# Engineering a nanobody against an Actinomycetes CBM2 domain-containing protein

The target is a CBM2 domain-containing protein from Actinomycetes.

Target sequence: MSYAVVGQWNGGFQADVRVTAGSAPIRGWTVRWTYANGQTVAQSWSATITSSGSSVTATNVAYNGSLGAGASTTFGLIGSWTGSNTAPTPTCTATT

Starting nanobody, numbered sequentially along the chain: DVQLVESGGGLVQPGGSLRLSCAASGFTSSIKPMGWFRQAPGKEREFIGSIQSSNGRTFYAVSEKGRFTISRDNSKNTLYLQMNSLRPEDTAVYYCAAFALLGGRNRLYWGQGTLVTVSS

Modelled complex:
């Protein structure tokens, strides 16, 4: 499970988020994180993203929710930031 | 290989309009946003906005203020930037950008840029 800021400019950033299945295959995934600096998600791809305050929830789309054991998929986003842009630590839950 | 080629830059008077084009090639069938950035002399590269190819939704940086319109021709992988009410502070090299998945990672790709000069 990783979240990386792969590009940053004044007021905006691009992040790359990788989801990796554990020892068992999964049929869907949900990733959650909390932004500490008031960041927001402006656009996303390969995931459905919803936000509540600083909390972000990303769920798989139709074609990338099923992962074999140890397999990975990636989604991306464009976000907004001011002042600071600290990368959060995401958590992942799976659907079996 | 991935290639982005901008065109349409030039000299324009304040208050004028200009339309930029960006031709993209070498991208896979992945649906990813494309967008525009600009860099004025001595300044950091600034995000203008982006458009998702799958649904045509656009996002504009707050500083843009509705003078610019981004559109895309999905059949040609061509991105457009319509700039209206141009001001001297809009003088910059304008870059096309693609947010593409390559090698299993999402990355940001740039064109060579096209110069827009708004005379003062």
């Amino acid at each position: 499970m990783s979240y990386a800021v792969v590009g940053q400019w004044n007021g905006g950033f691009q992040a790359d988020v990788r989801v990796t299945a554990g020892s068992a295959p999964i049929r869907g995934w949900t990733v959650r994180w909390t932004y500490a600096n008031g960041q927001t998600v402006a656009q996303s791809w390969s995931a459905t993203i919803t936000s509540s305050g600083s909390s972000v929830t990303a769920t798989n789309v139709a074609y990338n929710g099923s992962l074999g054991a140890g397999a990975s998929t990636t989604f991306g986003l464009i976000g907004s930031w001011t002042g600071s842009n600290t990368a959060p630590t995401p958590t992942c839950t799976a659907t079996t | 290989d991935v290639q982005l080629v901008e065109s349409g830059g030039g000299l324009v008077q304040p208050g004028g309009s200009l339309r930029l084009s960006c031709a993209a090639s070498g991208f896979t069938s992945s649906i990813k946003p494309m967008g525009w950035f600009r860099q004025a002399p001595g300044k950091e590269r600034e995000f203008i906005g982006s458009i998702q190819s799958s649904n045509g939704r656009t996002f504009y940086a707050v500083s843009e203020k509705g003078r610019f319109t981004i559109s895309r021709d999905n059949s040609k992988n061509t991105l457009y930037l319509q700039m209206n009410s141009l001001r001297p502070e809009d003088t910059a090299v304008y870059y096309c950008a693609a947010f593409a998945l390559l090698g299993g990672r999402n990355r940001l790709y740039w064109g060579q840029g096209t110069l827009v000069t708004v005379s003062s």

Every structure and binding outcome here is predicted by computation, and none has been measured.

## Step 1: F99V

F99V, in the nanobody's CDR3, reduces predicted binding. The phenylalanine lies against the target's W9, Q14, W45 and I78, whereas the valine variant has no reliable placement on the target. A short, branched side chain probably cannot span this largely hydrophobic patch. The starting design remains the baseline.

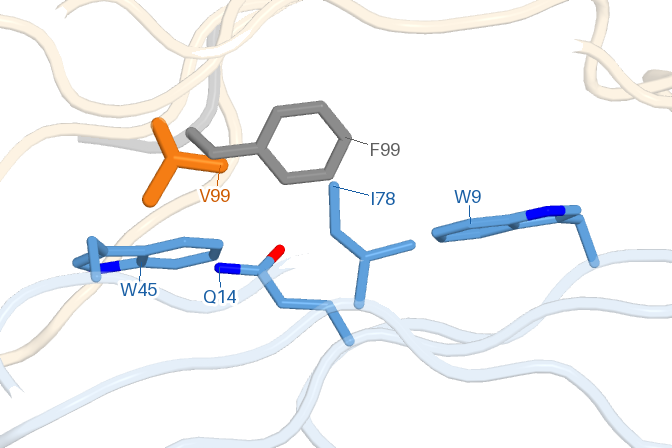
F99V overlaid on the earlier pose, with the old side chain in gray, the new one in orange and target residues W9, Q14, W45 and I78 in blue. Each close-up shows one of several predicted models, with close polar atoms joined by dashes; the description keeps to bonds found in a majority of the models.

## Step 2: N106T

Predicted binding is reduced by N106T in CDR3, and the change is discarded. The asparagine nestles against the target's D16 and W45, hydrogen bonding to both and to the backbone of target F75. With threonine, the binding geometry becomes uncertain. Although also polar, its hydroxyl likely cannot replace an amide that bonds in several directions.

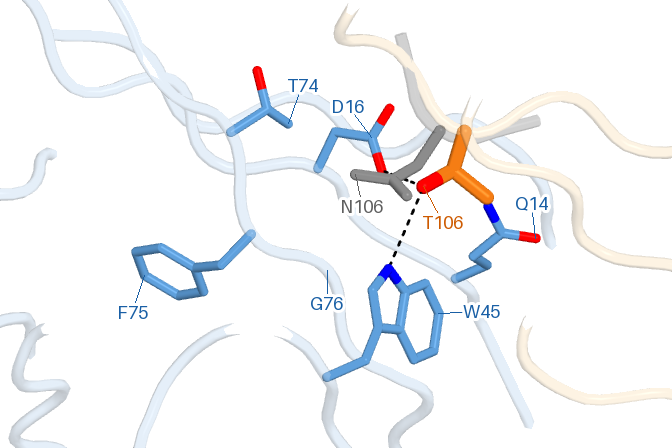
N106T among target residues including D16, W45 and F75.

## Step 3: Q52N

The CDR2 change Q52N reduces predicted binding, so glutamine stays. It hydrogen bonds to the backbone of target S44, while the variant cannot be placed with confidence. Asparagine carries the same amide one carbon closer to the main chain, and may fall short of S44 without offering another contact in return.

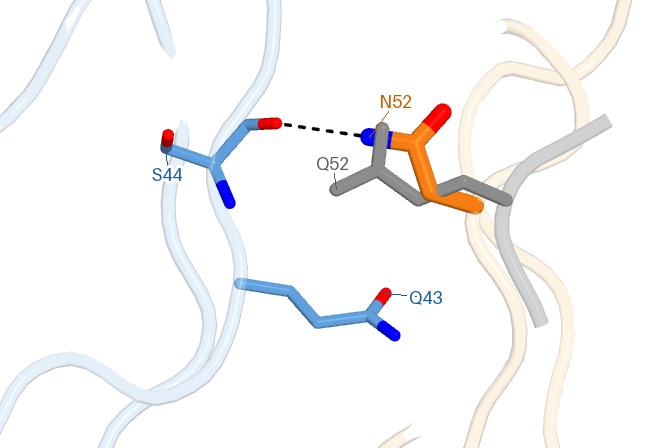
Q52N beside target residues Q43 and S44.

## Step 4: G104D/N106W

With G104D/N106W in CDR3, predicted binding is reduced, and neither change is kept. The glycine backbone hydrogen bonds to the target's R18 and T74, next to the asparagine's network around target D16. The variant has no dependable pose. Aspartate may restrict the loop, or tryptophan may overfill the asparagine's site, but the effects cannot be separated.

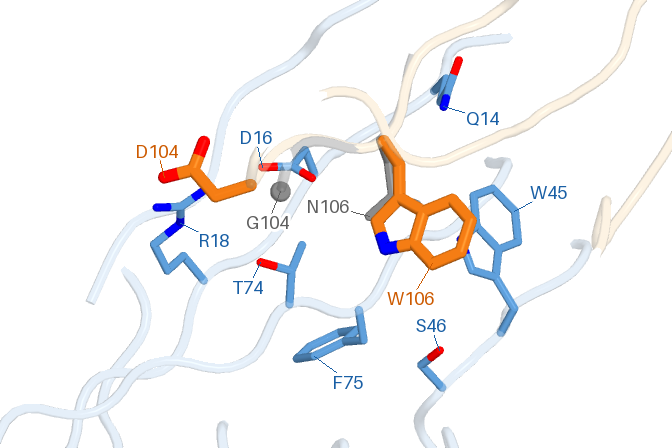
G104D/N106W overlaid on the earlier pose, near target residues including D16, R18, W45 and T74.

## Step 5: N106S

N106S leaves predicted binding reduced, and the baseline stands. The bonds to the target's D16, W45 and F75 give way to an uncertain pose. Serine is small, so crowding is an unlikely cause. Together with the threonine result, this suggests that the site needs the reach and bonding pattern of asparagine.

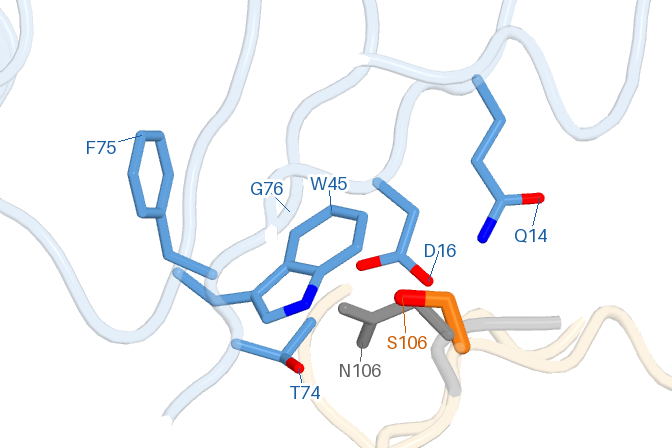
N106S with target residues including D16, W45 and F75.

## Step 6: F99M

Predicted binding is reduced with F99M, so phenylalanine is retained. Methionine is hydrophobic and longer than valine, yet it too yields no trustworthy placement. Hydrophobicity alone seems insufficient, and a flat aromatic ring may be what suits the target's W9 and W45.

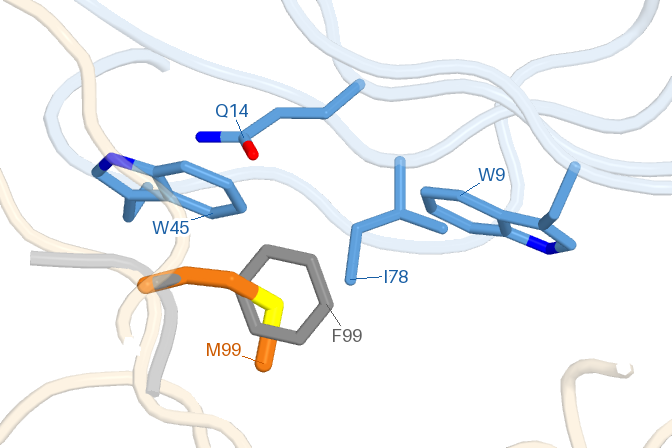
F99M overlaid on the earlier pose, among target residues W9, Q14, W45 and I78.

## Step 7: R105N

R105N, in CDR3, reduces predicted binding and is set aside. The arginine forms a salt bridge with target D16 while lying close to the like charge of target R18. Neutral asparagine can have neither interaction, and the pose becomes doubtful. The attraction plausibly outweighs the repulsion.

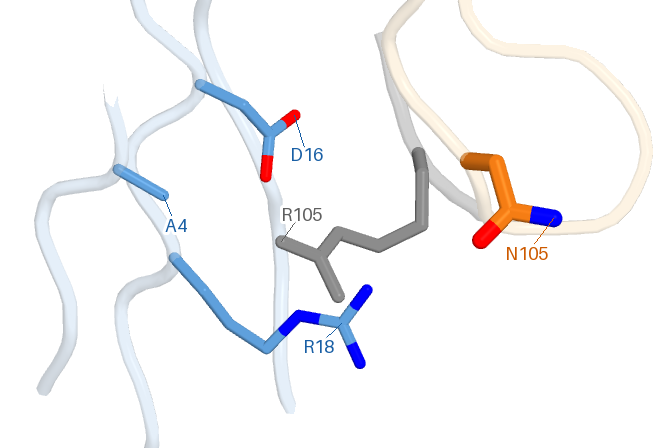
R105N overlaid on the earlier pose, with target residues A4, D16 and R18.

## Step 8: T58Y/F99D

T58Y/F99D greatly reduces predicted binding, and both changes are dropped. The binder's T58, in CDR2, only grazes target Q43, whereas its F99 touches the target's W9, Q14, W45 and I78. The variant lacks a reliable pose. A charge facing that patch is the likelier culprit, although tyrosine may contribute.

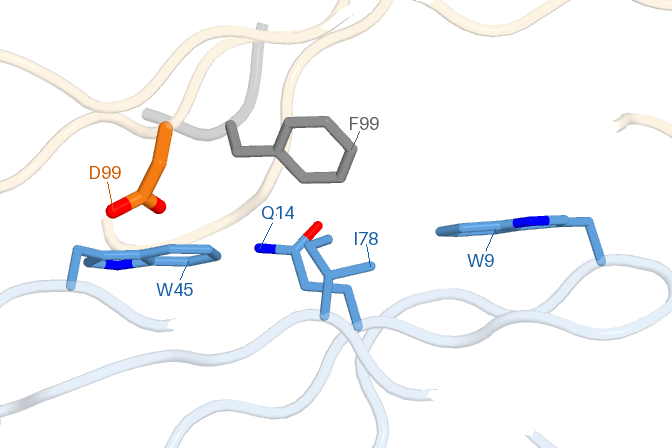
F99D facing target residues W9, Q14, W45 and I78.

## Step 9: Q52L/S54E

Q52L/S54E, in CDR2, improves predicted binding and becomes the baseline. Position 52 gives up its hydrogen bond to the backbone of target S44, and leucine rests against target Q43 instead. Position 54, previously without a steady contact, now brushes target W45. Nonpolar packing may more than repay the lost bond, but neither change is tested alone, so the gain belongs to the pair.

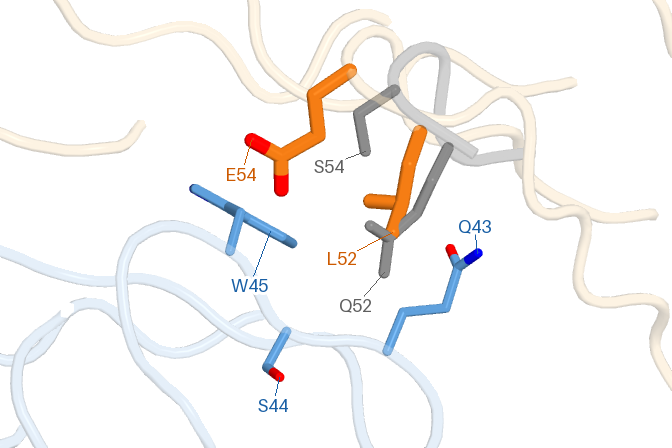
Q52L/S54E beside target residues Q43, S44 and W45.

## Step 10: S53V

Predicted binding is greatly improved by S53V, which joins the baseline. Neither serine nor valine makes a steady contact with the target, so direct contacts do not explain the gain. Valine has stronger backbone preferences than serine, and might steady CDR2 between the binder's L52 and E54.

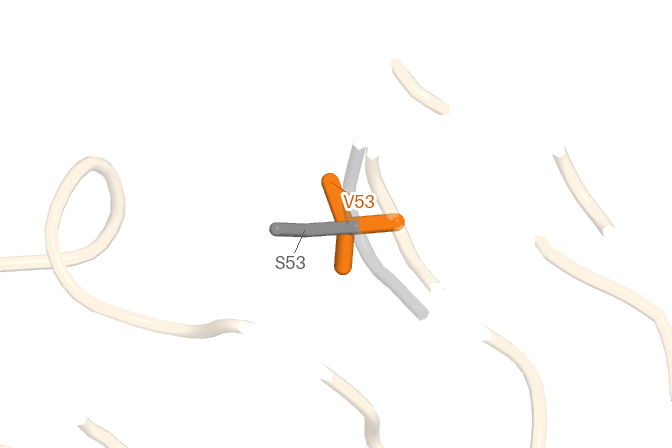
S53V, with no target residue near enough to be drawn.

## Step 11: T58I

With T58I, predicted binding is essentially unchanged, and the baseline keeps threonine. Both side chains make only glancing contact with target Q43. They branch at the same carbon, and the threonine hydroxyl appears to matter little at this edge of the interface.

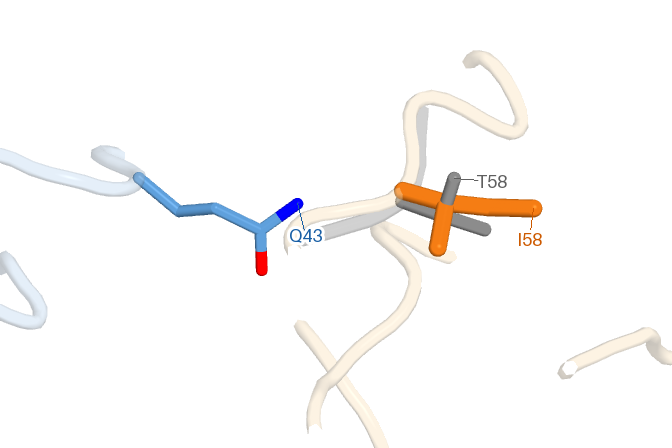
T58I next to target residue Q43.

## Step 12: S50T/R107N

S50T/R107N, spanning CDR2 and CDR3, sharply reduces predicted binding and is rejected. Threonine preserves serine's hydrogen bond to target Q43. Position 107 still skims target Q14, and now V6 as well. The losses occur elsewhere: target T74 parts from both the binder's L101 side chain and its G104 backbone. This suggests a shift in CDR3, which either change could cause.

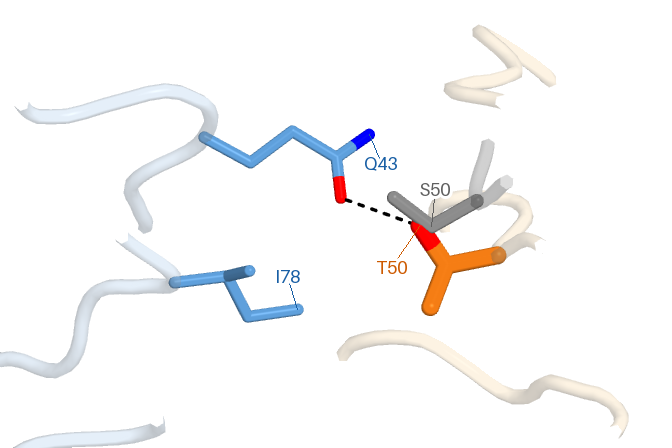
S50T with target residues Q43 and I78.

## Step 13: L108P

The CDR3 change L108P greatly reduces predicted binding, so leucine stays. In the baseline it lightly touches the target's W9 and Q14, while proline grazes V6 and Q14. The binder's F99 also loses its contact with target W9. Proline restricts the backbone and lacks an amide hydrogen, so it may distort the loop that positions F99.

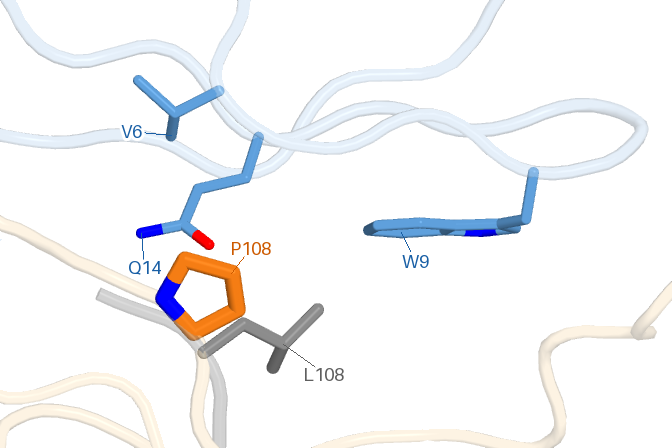
L108P near target residues V6, W9 and Q14.

## Step 14: P33R

Predicted binding is strongly reduced by P33R in CDR1, and the change is discarded. Proline sits against target W45, but the arginine variant has no convincing placement. A long, charged side chain probably fits poorly in the space beside that ring.

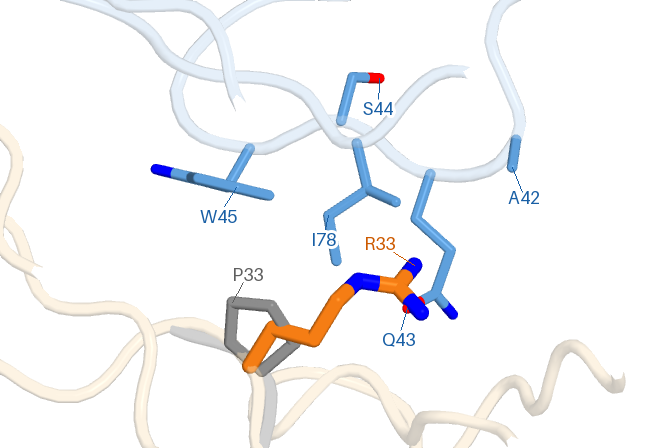
P33R overlaid on the earlier pose, near target residues including Q43, W45 and I78.

## Step 15: P33A

P33A improves predicted binding and is carried into the baseline. Alanine keeps the contact with target W45, and the backbone of the binder's R107 gains a hydrogen bond to target Q14. A methyl group appears sufficient here, and removing the proline ring may let the neighboring CDR3 settle more favorably.

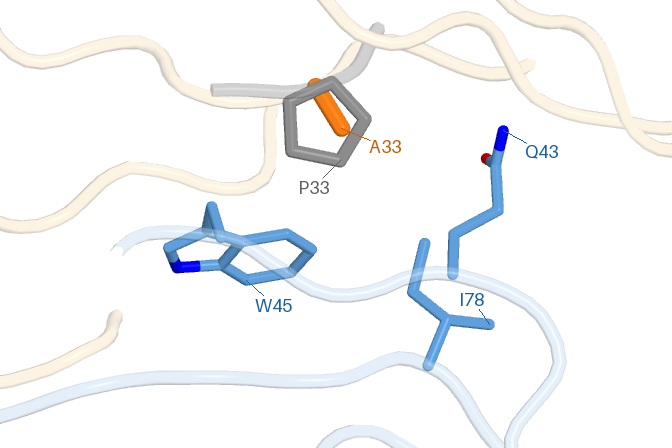
P33A with target residues Q43, W45 and I78.

## Step 16: A33V/R105G

With A33V/R105G, predicted binding is greatly reduced, and the baseline holds. Alanine lies against target W45, while arginine pairs with target D16 and leans on target R18. The variant's pose is too uncertain to interpret. Valine may be too bulky, and glycine removes the charge while loosening the loop. Either could account for the loss.

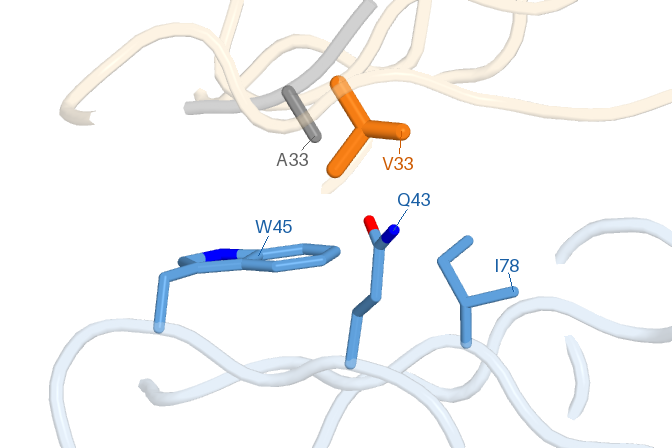
A33V with target residues Q43, W45 and I78.

## Step 17: G104D/R107Y

G104D/R107Y reduces predicted binding and is not adopted. In the baseline, the backbones of these CDR3 residues hydrogen bond to the target's T74 and Q14, respectively. The variant takes a different pose, in which aspartate just reaches target S80 and tyrosine brushes target I78. The original loop shape may depend on glycine, but G104D is never tested alone.

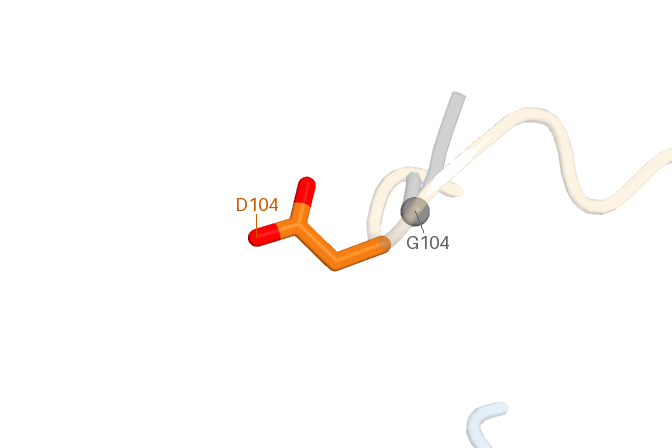
G104D with the old binder overlaid on the new pose, and no target residue near enough to be drawn.

## The resulting design

The best design carries P33A/Q52L/S53V/S54E. Its predicted binding is greatly improved over the start, and its interface is modelled with confidence.

Final sequence: DVQLVESGGGLVQPGGSLRLSCAASGFTSSIKAMGWFRQAPGKEREFIGSILVENGRTFYAVSEKGRFTISRDNSKNTLYLQMNSLRPEDTAVYYCAAFALLGGRNRLYWGQGTLVTVSS

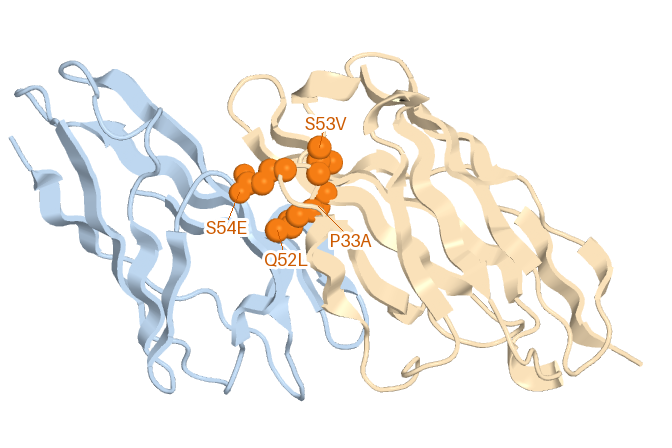
The whole final complex, with the target in pale blue, the binder in pale orange and the side chains that differ from the start as orange spheres.

## What this target wants from a binder

The predictions favor aromatic and compact nonpolar side chains around the target's W9 and W45. The binder's F99 touches both, and neither valine nor methionine replaces it. Framework residues F37 and F47 also meet W9, and the binder's K32 meets W45, though these positions are untested. At binder position 33, alanine is preferred to proline, and arginine is strongly disfavored.

Around target D16, the predictions favor specific polar partners: an asparagine amide at binder position 106 and a positive arginine at 105. The CDR3 backbone also bonds to the target's T74 and Q14, so loop shape likely matters as well. Changes to avoid include small hydroxyl side chains at 106, loss of the charge at 105 and proline at 108.

In CDR2, the binder's S50, L52, R57 and F59 gather around target Q43. Here the predictions favor L52 paired with E54, and especially valine at 53, even though it has no steady contact with the target.